# Varying an antibody Fv against a DUF7793 domain-containing protein

Our target was a DUF7793 domain-containing protein from Flavobacteriales.

Target sequence: MTELENEFIRFWVVDGILYSEFKCEVNIDLDMIQKIIEARHTISNNTNQYWVYDVKKVKAFPKECRDYVDIYGQDFLYGCAAIIDSHIQKFLFNTFLKLKKSKVPFQAFTNKEKAVEWLVEIKEKNDQA

Starting Fv, with heavy chain (HC) and light chain (LC) each numbered sequentially: VH: QVQLQESGPGLVKPSETLSLTCTVSGFSVSHYGVHWVRQAPGKGLEWLGVIYFGGNTNYNTPFTSRLTISVDTSKNQFSLKLSSVTAADTAVYYCARQEVIILGHWGQGTLVTVSS VL: EIVLTQSPDFQSVTPKEKVTITCRASQSIDTKLHWYQQKPDQSPKLLIIHASYLESGIPSRFSGSGSGTDFTLTINSLEAEDAATYYCQQSYTQRWTFGQGTKLEIK

Co-folded model of the target and the binder:
């Protein structure tokens, strides 16, 4: 399976990298985040992925949802690069996810090409191990 | 509320096909995968397999030749078919919703007895 | 196939005592090990996720630890209602497995 979507988000795979983007602007709630995680695990077929996660259309990500992702959202990942549209959002994202119970490399970028380069570097190191 | 309910014949003859349905409510089958787990009387839990939304399946190795798990999205139902049954297939059969990496909501289970 | 071996298979326990149940995996599964409780004639109930995270609504007397191949479930002050069978389950691979179970009975 190389692409999959639900009513909120679209996933696809290119050259061993998992991509996603939201189909419209969203305020994330618990029901939505549960469905997004189920979709990601479905396209991954429960295998670890390098994920470029475009969150530019996310308007709100409440603490309840962040706590859920902390427990349930980090499985089947080698790393995640979030694409955001401002340096302020990048700082908040990196600070909260990086300091809280992150199990894998998570980092925010405003440039998709740099995000992909960062994940490819992680992938090359993992492939040599 | 998320609920799952197993249904099907309680008695199946040897060599026939065991067929069960899991009817779900409180969530859409187009968003979640469902697992089947069985438990022989007095024994432990045995994972049978999973169907994800989108139709992909993974089966426990001993069952790959006999087991079919399917979904009917229009009816919010999952199905299990186990062919060529024997007395060893007598068990309580559960369906359970995948919640990330665990089974967070289970049906009540249905006993299927394989006997002539 | 990842085999999960629990110990003990059965234990008769006294209320208010500390009880420890172990689960050993046949290969490293990181922390992708989860614990369930099953009371007689009931469906299994999730207790612990990722070896150590307590599910919402589960009493704090339950705790879990471990990583790699060796995992433990601890009940720090056993209550009569904790008489049940306990199962570990791994989600490390696409084919999930359960341990054989540990039955706790009250003396």
């Amino acid at each position: 399976m190389t692409e999959l979507e639900n009513e909120f988000i679209r996933f696809w795979v290119v050259d061993g990298i998992l991509y996603s983007e939201f189909k419209c602007e969203v305020n994330i709630d618990l029901d939505m985040i549960q469905k997004i995680i189920e979709a990601r695990h479905t396209i991954s077929n429960n295998t670890n992925q390098y994920w470029v996660y475009d969150v530019k259309k996310v308007k709100a990500f409440p603490k309840e949802c962040r706590d859920y992702v902390d427990i349930y959202g980090q499985d089947f990942l080698y790393g995640c690069a979030a694409i955001i549209d401002s340096h302020i959002q990048k700082f908040l994202f990196n600070t909260f996810l990086k300091l809280k119970k992150s199990k894998v490399p998570f980092q925010a970028f405003t440039n998709k090409e740099k995000a992909v380069e960062w994940l490819v570097e992680i992938k090359e190191k993992n492939d040599q191990a | 509320q998320v609920q799952l309910q197993e249904s099907g014949p309680g008695l199946v003859k040897p060599s026939e096909t065991l067929s069960l349905t899991c009817t779900v409510s409180g969530f859409s089958v187009s968003h979640y995968g469902v697992h089947w787990v069985r438990q022989a009387p007095g024994k432990g839990l045995e994972w049978l397999g999973v169907i994800y939304f989108g139709g992909n399946t993974n089966y426990n190795t001993p069952f790959t030749s006999r087991l079919t798990i399917s979904v009917d999205t229009s009816k919010n139902q999952f199905s299990l078919k186990l062919s060529s049954v024997t007395a060893a297939d007598t068990a309580v059969y559960y369906c359970a919703r995948q919640e990330v990496i665990i089974l967070g909501h289970w049906g009540q289970g249905t006993l299927v007895t394989v006997s002539s | 196939e990842i085999v999960l071996t629990q110990s003990p298979d059965f234990q008769s326990v006294t209320p208010k005592e500390k009880v420890t149940i172990t689960c050993r995996a046949s290969q490293s599964i990181d922390t992708k090990l989860h614990w369930y409780q099953q009371k007689p004639d009931q469906s299994p109930k999730l207790l612990i996720i990722h070896a150590s995270y307590l599910e919402s609504g589960i009493p704090s007397r339950f705790s879990g630890s471990g990583s790699g191949t060796d995992f433990t479930l601890t009940i720090n002050s056993l209550e009569a209602e904790d008489a049940a069978t306990y199962y570990c389950q791994q989600s490390y691979t696409q084919r999930w497995t359960f341990g054989q179970g540990t039955k706790l009975e009250i003396k």

Every structure and binding outcome here came from a model, and none was measured.

## Trial 1

We began with HC Y52K + F53N + I101L, and predicted binding was weaker than for the starting design. HC Y52 had rested on target T42 and hydrogen-bonded to N46, HC F53 had covered target L4, E38, A39 and T42, and HC I101 had met target D75 and F76. Losing both rings may have cost packing, but the variant had no reliable pose to check. The start remained our working design.

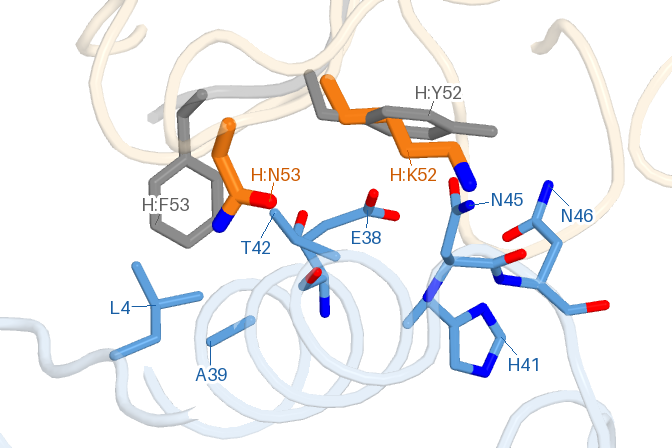
HC F53N + Y52K laid onto the earlier pose near target L4, E38, T42 and N46, with old side chains gray, new ones orange and target residues blue. Only one of the repeated predictions is pictured each time, with dashes for its possible hydrogen bonds; only those that persist from model to model count as bonds in the text.

## Trial 2

HC V100W + LC I49K + LC H50Y underperformed in silico. HC V100 had nestled among target I37, H41 and Y72, its backbone hydrogen-bonding to E38 and H41. LC I49 had also touched target Y72, and LC H50 had hydrogen-bonded to target D75. Tryptophan may have been too large so close to the target's helices, although the pose was uncertain and any of these mutations could have been responsible.

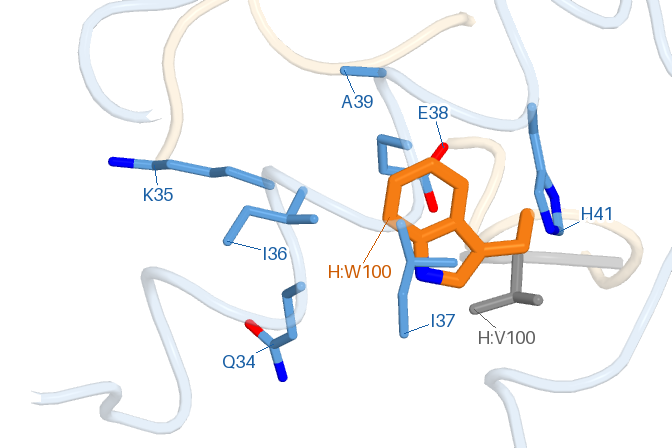
HC V100W laid onto the earlier pose beside target I37, E38 and H41.

## Trial 3

HC G33A was predicted to boost binding. Neither glycine nor alanine at this CDR-H1 position made steady contact with the target. Elsewhere, HC Y52 gained packing against target N45 and N46 and a hydrogen bond to the N45 backbone, while HC N58 lost its bond to target N45. Alanine restricts a backbone more than glycine does, so it may have helped by steadying the loops. This became the working design.

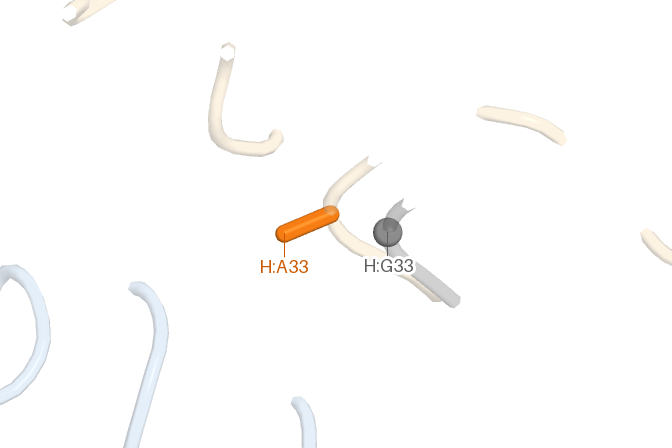
HC G33A, with no target residue close enough to draw.

## Trial 4

With HC H31Y + N56L + I101H, predicted binding was greatly reduced. HC H31 had hydrogen-bonded to target E7 and leaned on K35, while HC N56 had only grazed target M1 and N45. HC I101 had offered a nonpolar surface to target F76. Disturbing the E7 bond or making that surface more polar could have hurt, but the new contacts could not be established.

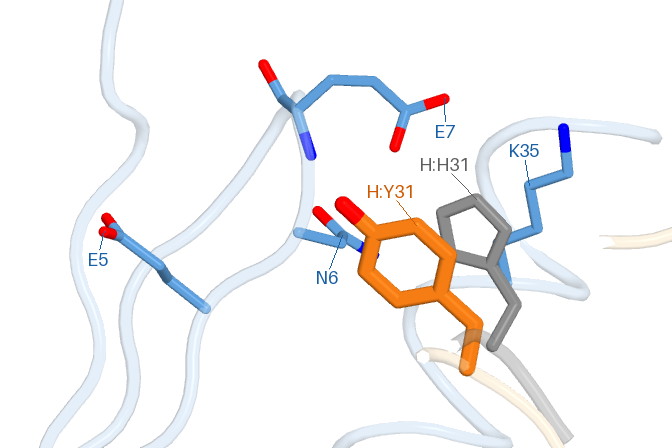
HC H31Y laid onto the earlier pose near target E7 and K35.

## Trial 5

HC Y32A + G54K + V100A + I101F was predicted to be highly damaging. The alanines shortened HC Y32, which had lain against target E38, and HC V100, which had reached target Y72. The other mutations added bulk near target M1 and F76. With no dependable pose, we could not separate lost packing from crowding.

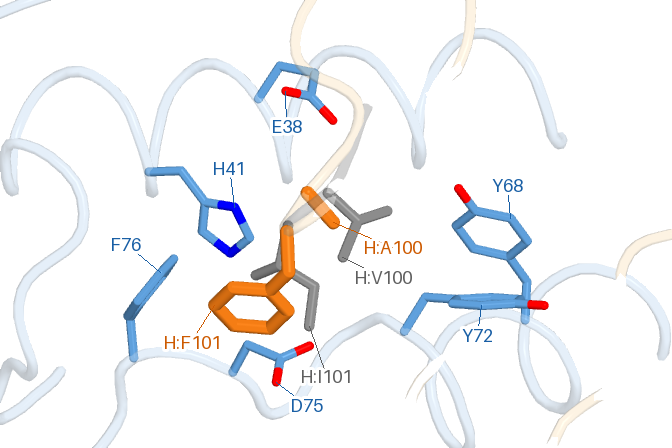
HC V100A + I101F laid onto the earlier pose near target E38, H41, Y72 and F76.

## Trial 6

Next came LC Y53F alone, and predicted binding was much weaker. This CDR-L2 tyrosine had sat against target I71. Phenylalanine kept the ring and removed only the hydroxyl, yet the model could no longer place the Fv with confidence. The I71 contact did not explain so large an effect, and we kept the working design.

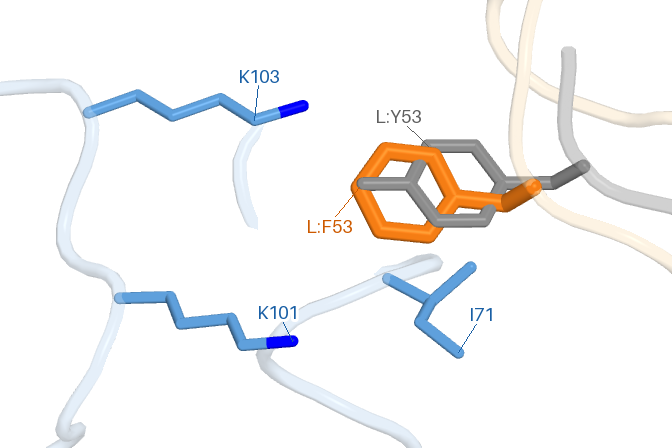
LC Y53F with target I71, K101 and K103.

## Trial 7

HC V100M + I101K was predicted to diminish binding sharply. These CDR-H3 neighbors had supplied backbone hydrogen bonds to target E38 and H41, along with packing against Y72, D75 and F76. You might expect lysine to pair with target D75, but no settled pose emerged. Partly burying a charge beside target F76 may have been costly, as may ordering two long, flexible side chains.

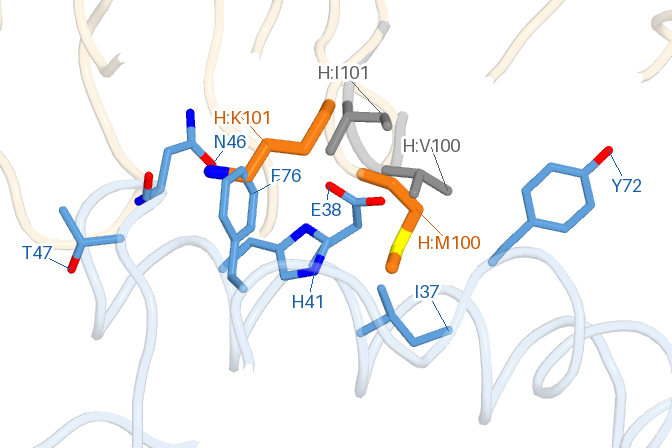
HC V100M + I101K laid onto the earlier pose near target E38, H41, Y72 and F76.

## Trial 8

HC H31K + HC N56Y + LC Q94N underperformed by a wide margin in silico. LC Q94, in CDR-L3, had hydrogen-bonded to the backbone of target N45 and touched T47. Asparagine carries the same amide on a shorter arm and may have fallen short. But the histidine bonding to target E7 was also replaced, and the peripheral HC N56 grew larger, so without a trustworthy pose the cause stayed open.

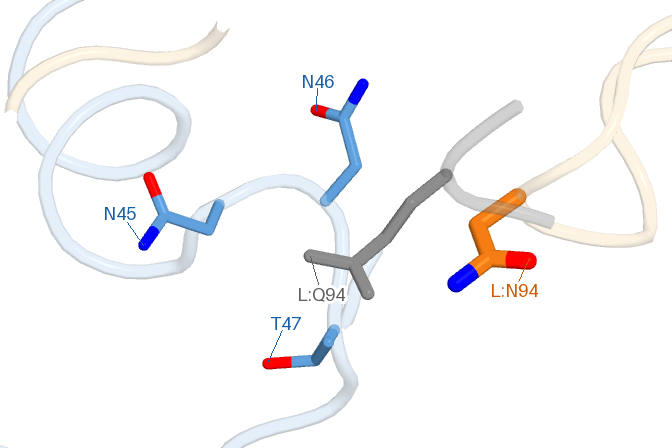
LC Q94N with target N45, N46 and T47.

## Trial 9

For HC Y52K + HC F53R + LC Y53W + LC Q94D, predicted binding was far weaker. The two CDR-H2 rings had covered target L4, T42, N45 and N46, all uncharged, and positive charges may have suited that patch poorly. The LC mutations put a larger ring by target I71 and an acid where glutamine had bonded to the target's N45 backbone. The model gave no reliable arrangement for them.

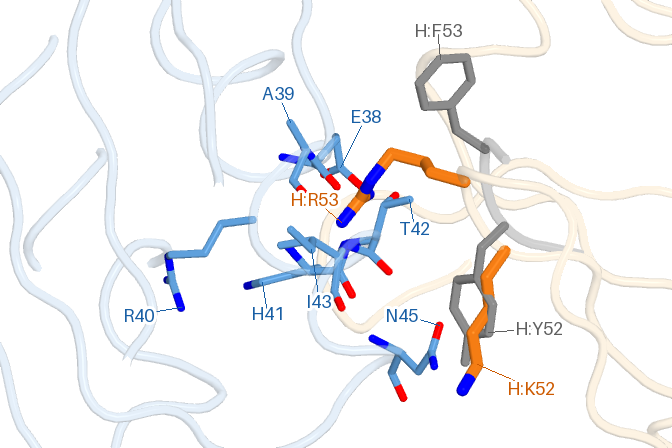
HC F53R + Y52K laid onto the earlier pose near target E38, A39, T42 and N45.

## Trial 10

HC H31I + LC I49K was predicted to be severely damaging. Isoleucine's side chain could not reproduce the hydrogen bond from HC H31 to target E7, which offered one plausible reason. The framework contact between LC I49 and target Y72 was altered too, however, and the complex was too uncertain to apportion the loss.

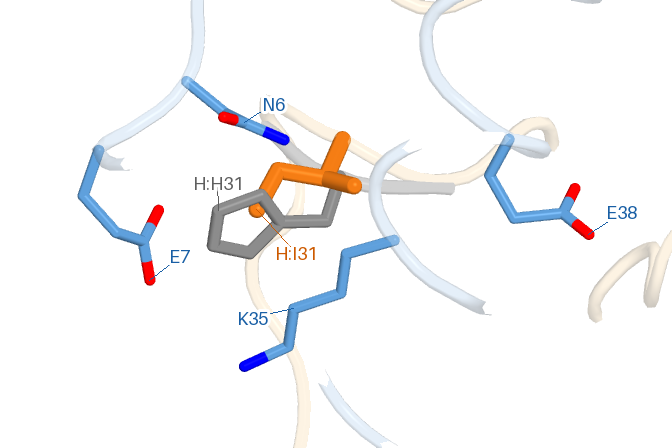
HC H31I laid onto the earlier pose near target E7, K35 and E38.

## Trial 11

With HC Y52W + HC G54P + LC K32L + LC Y53R, predicted binding was steeply reduced. Leucine removed the charge that LC K32 had used in a salt bridge with target D75. The other mutations replaced the tyrosine bonded to target N45 and N46, constrained the CDR-H2 backbone near target M1, and put a charge by target I71. Each was a possible liability, and no clear pose distinguished them.

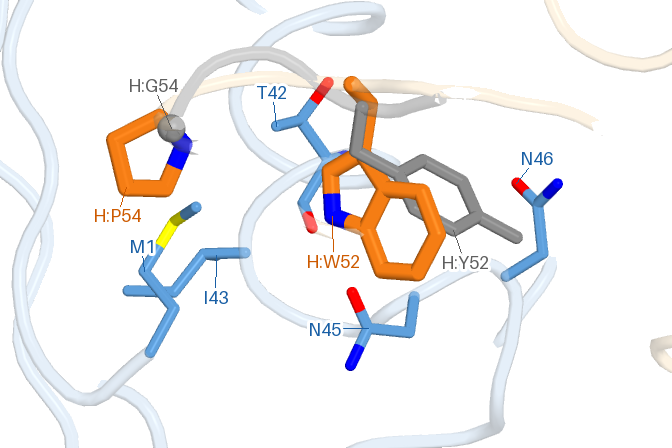
HC Y52W + G54P laid onto the earlier pose near target M1, T42, N45 and N46.

## Trial 12

LC W96Q was predicted to be tolerated, leaving binding about unchanged. Both tryptophan and glutamine at this CDR-L3 position only brushed target N46, and LC Q94 picked up packing against that residue. The large ring apparently contributed little to the interface. We did not carry the mutation forward, so the working design still held only HC G33A.

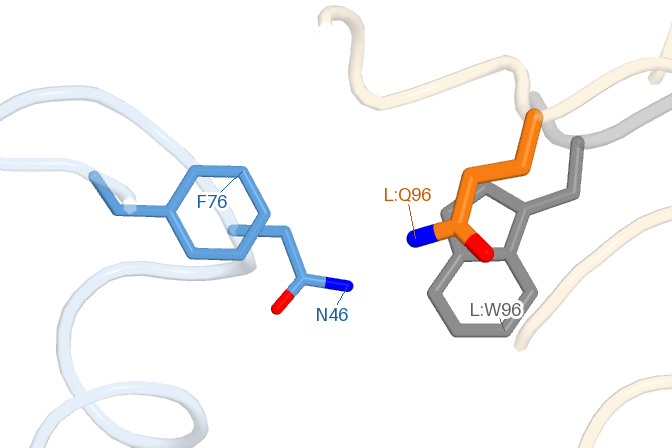
LC W96Q with target N46 and F76.

## Trial 13

HC Y32R + HC Y52N + LC Y53F + LC T93N was predicted to be advantageous. HC R32 kept the packing against target E38 and added a salt bridge to it, plus a hydrogen bond to Q34. HC N52 still touched target T42 but gave up the tyrosine's contacts with N45 and N46. LC F53 stayed on target I71, and LC N93 just reached target N46.

Elsewhere, HC I101 shifted from target F76 to Y72, and hydrogen bonds from HC Q98 to target N46 and from the HC V100 backbone to target H41 disappeared. The salt bridge may have offset these losses, but it was not tested separately. Notice that LC Y53F had been very damaging in the model on its own, so its effect seemed to depend on context. All four mutations entered the working design.

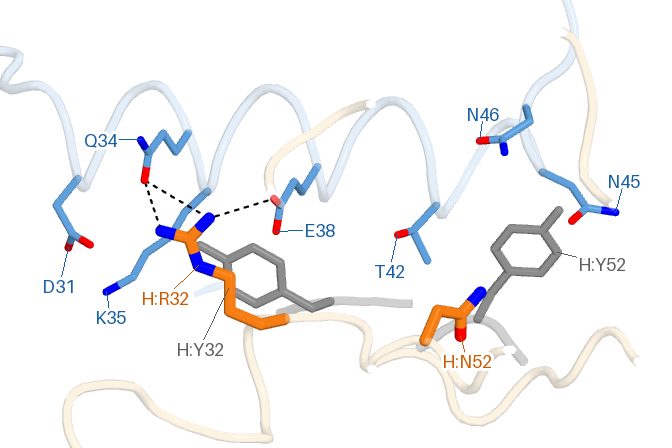
HC Y32R + Y52N with target Q34, E38, T42, N45 and N46.

## Trial 14

LC I49L + F53V + Q94T heavily underperformed the new working design in silico. The original residues had packed against target Y72, I71 and N46, respectively. Leucine changed the branching, while valine and threonine shortened the reach. Several LC contacts may have loosened together, though the pose was too doubtful to tell.

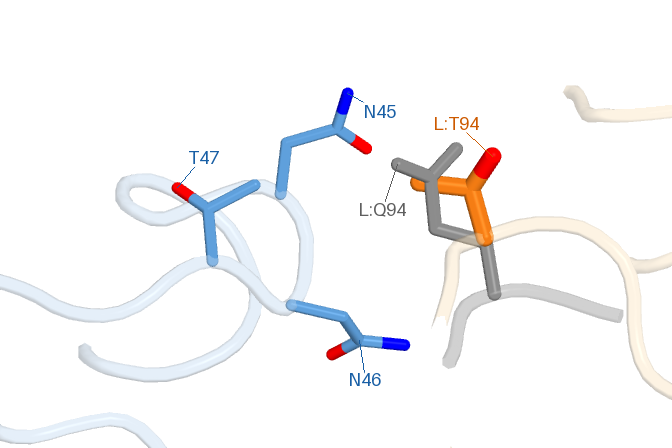
LC Q94T with target N45, N46 and T47.

## Trial 15

LC I49W, on its own, was predicted to diminish binding greatly. Isoleucine had rested against target Y72, and with tryptophan the model found no convincing pose. Here we could assign the loss to one framework position. A broad, rigid double ring may simply not have fitted beside that tyrosine.

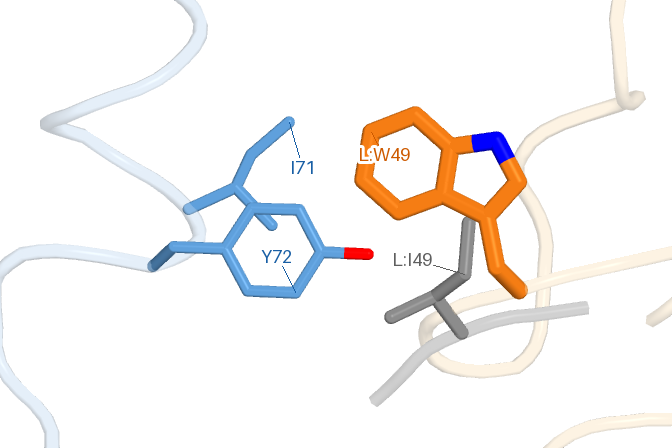
LC I49W with target I71 and Y72.

## Trial 16

With HC R32Y + V100H, predicted binding was improved. The restored HC Y32 lay against target K35 and E38, giving up arginine's salt bridge and hydrogen bond. HC H100 kept valine's contact with target Y72 and its backbone bond to E38, and regained the backbone bond to H41, but lost packing against I37, E38 and Y68.

Around them, HC I101 returned from target Y72 to F76, HC Q98 bonded to target N46 again, and HC H31 gained packing against target E7, while LC K32 lost packing against target D75. The pair may have seated CDR-H3 better, and we carried both mutations forward.

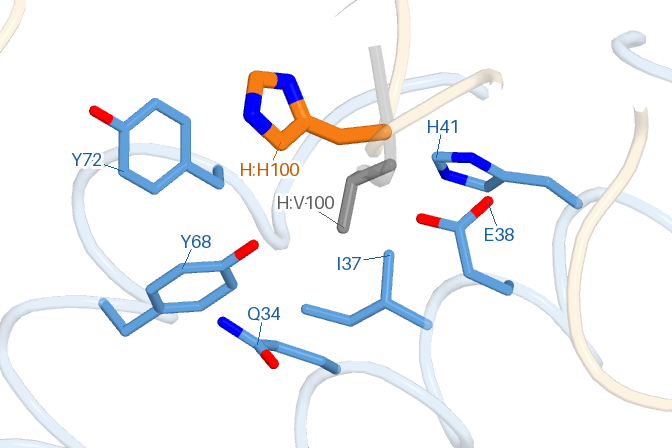
HC V100H with target I37, E38, H41, Y68 and Y72.

## Trial 17

HC F53I + HC E99D + LC I49R outperformed the working design in silico. HC I53 kept contact with target L4 and T42 and exchanged A39 for E38. HC D99, like the glutamate before it, only skimmed target E38. LC R49 preserved the contact with target Y72, perhaps because arginine's flexible arm and flat end can lie along a ring.

Meanwhile, HC H100 gained packing against target I37 and hydrogen bonds to E38 and Y68. HC N52 lost contact with target T42, and HC N58 and Q98 lost their bonds to target N45 and N46. The benefit may therefore have been partly indirect, and no single mutation could take the credit. We kept all three.

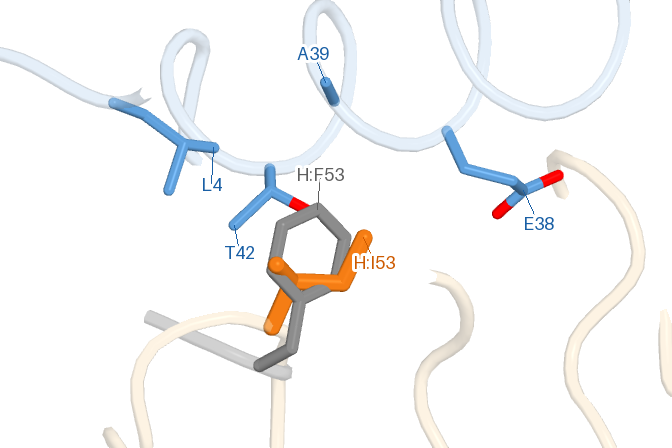
HC F53I with target L4, E38, A39 and T42.

## The final design and what the predictions favored

Trial 17 gave the best design overall, with predicted binding far stronger than at the start and a confidently modelled interface. It carried HC G33A + Y52N + F53I + E99D + V100H and LC I49R + Y53F + T93N.

Final sequence: VH: QVQLQESGPGLVKPSETLSLTCTVSGFSVSHYAVHWVRQAPGKGLEWLGVINIGGNTNYNTPFTSRLTISVDTSKNQFSLKLSSVTAADTAVYYCARQDHIILGHWGQGTLVTVSS VL: EIVLTQSPDFQSVTPKEKVTITCRASQSIDTKLHWYQQKPDQSPKLLIRHASFLESGIPSRFSGSGSGTDFTLTINSLEAEDAATYYCQQSYNQRWTFGQGTKLEIK

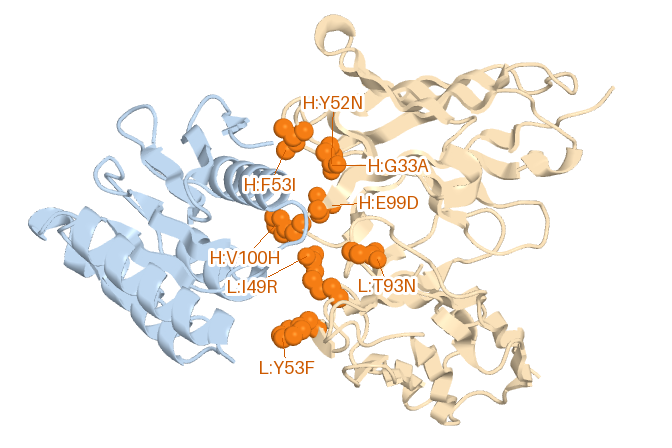
The whole final complex, with the target pale blue, the binder pale orange and side chains that differ from the start as orange spheres.

So what did this target want? At the center, the predictions favored histidine at HC 100, packing among target I37, H41, Y68 and Y72 and hydrogen-bonding to E38 and Y68. Branched nonpolar side chains accompanied it: HC I101 on target F76, and HC I53 on target L4, E38 and T42. In CDR-H1, they favored HC H31 bonding to target E7, the HC Y32 ring over target K35 and E38, and alanine at HC 33, the only predicted gain traced to a single mutation.

On the LC, the favored design met target D75 with a positive charge from LC K32 and a hydrogen bond from LC H50. LC R49 lay on target Y72, while the long amide of LC Q94 and the backbone of LC S91 engaged target N45 and N46.

The predictions argued against tryptophan at LC 49 and against LC Y53F alone. They also disfavored every combination that replaced HC H31, HC I101, LC K32, LC H50 or LC Q94, or put positive charges at HC 52 to 54, although those warnings came from grouped mutations and were less certain for any one position.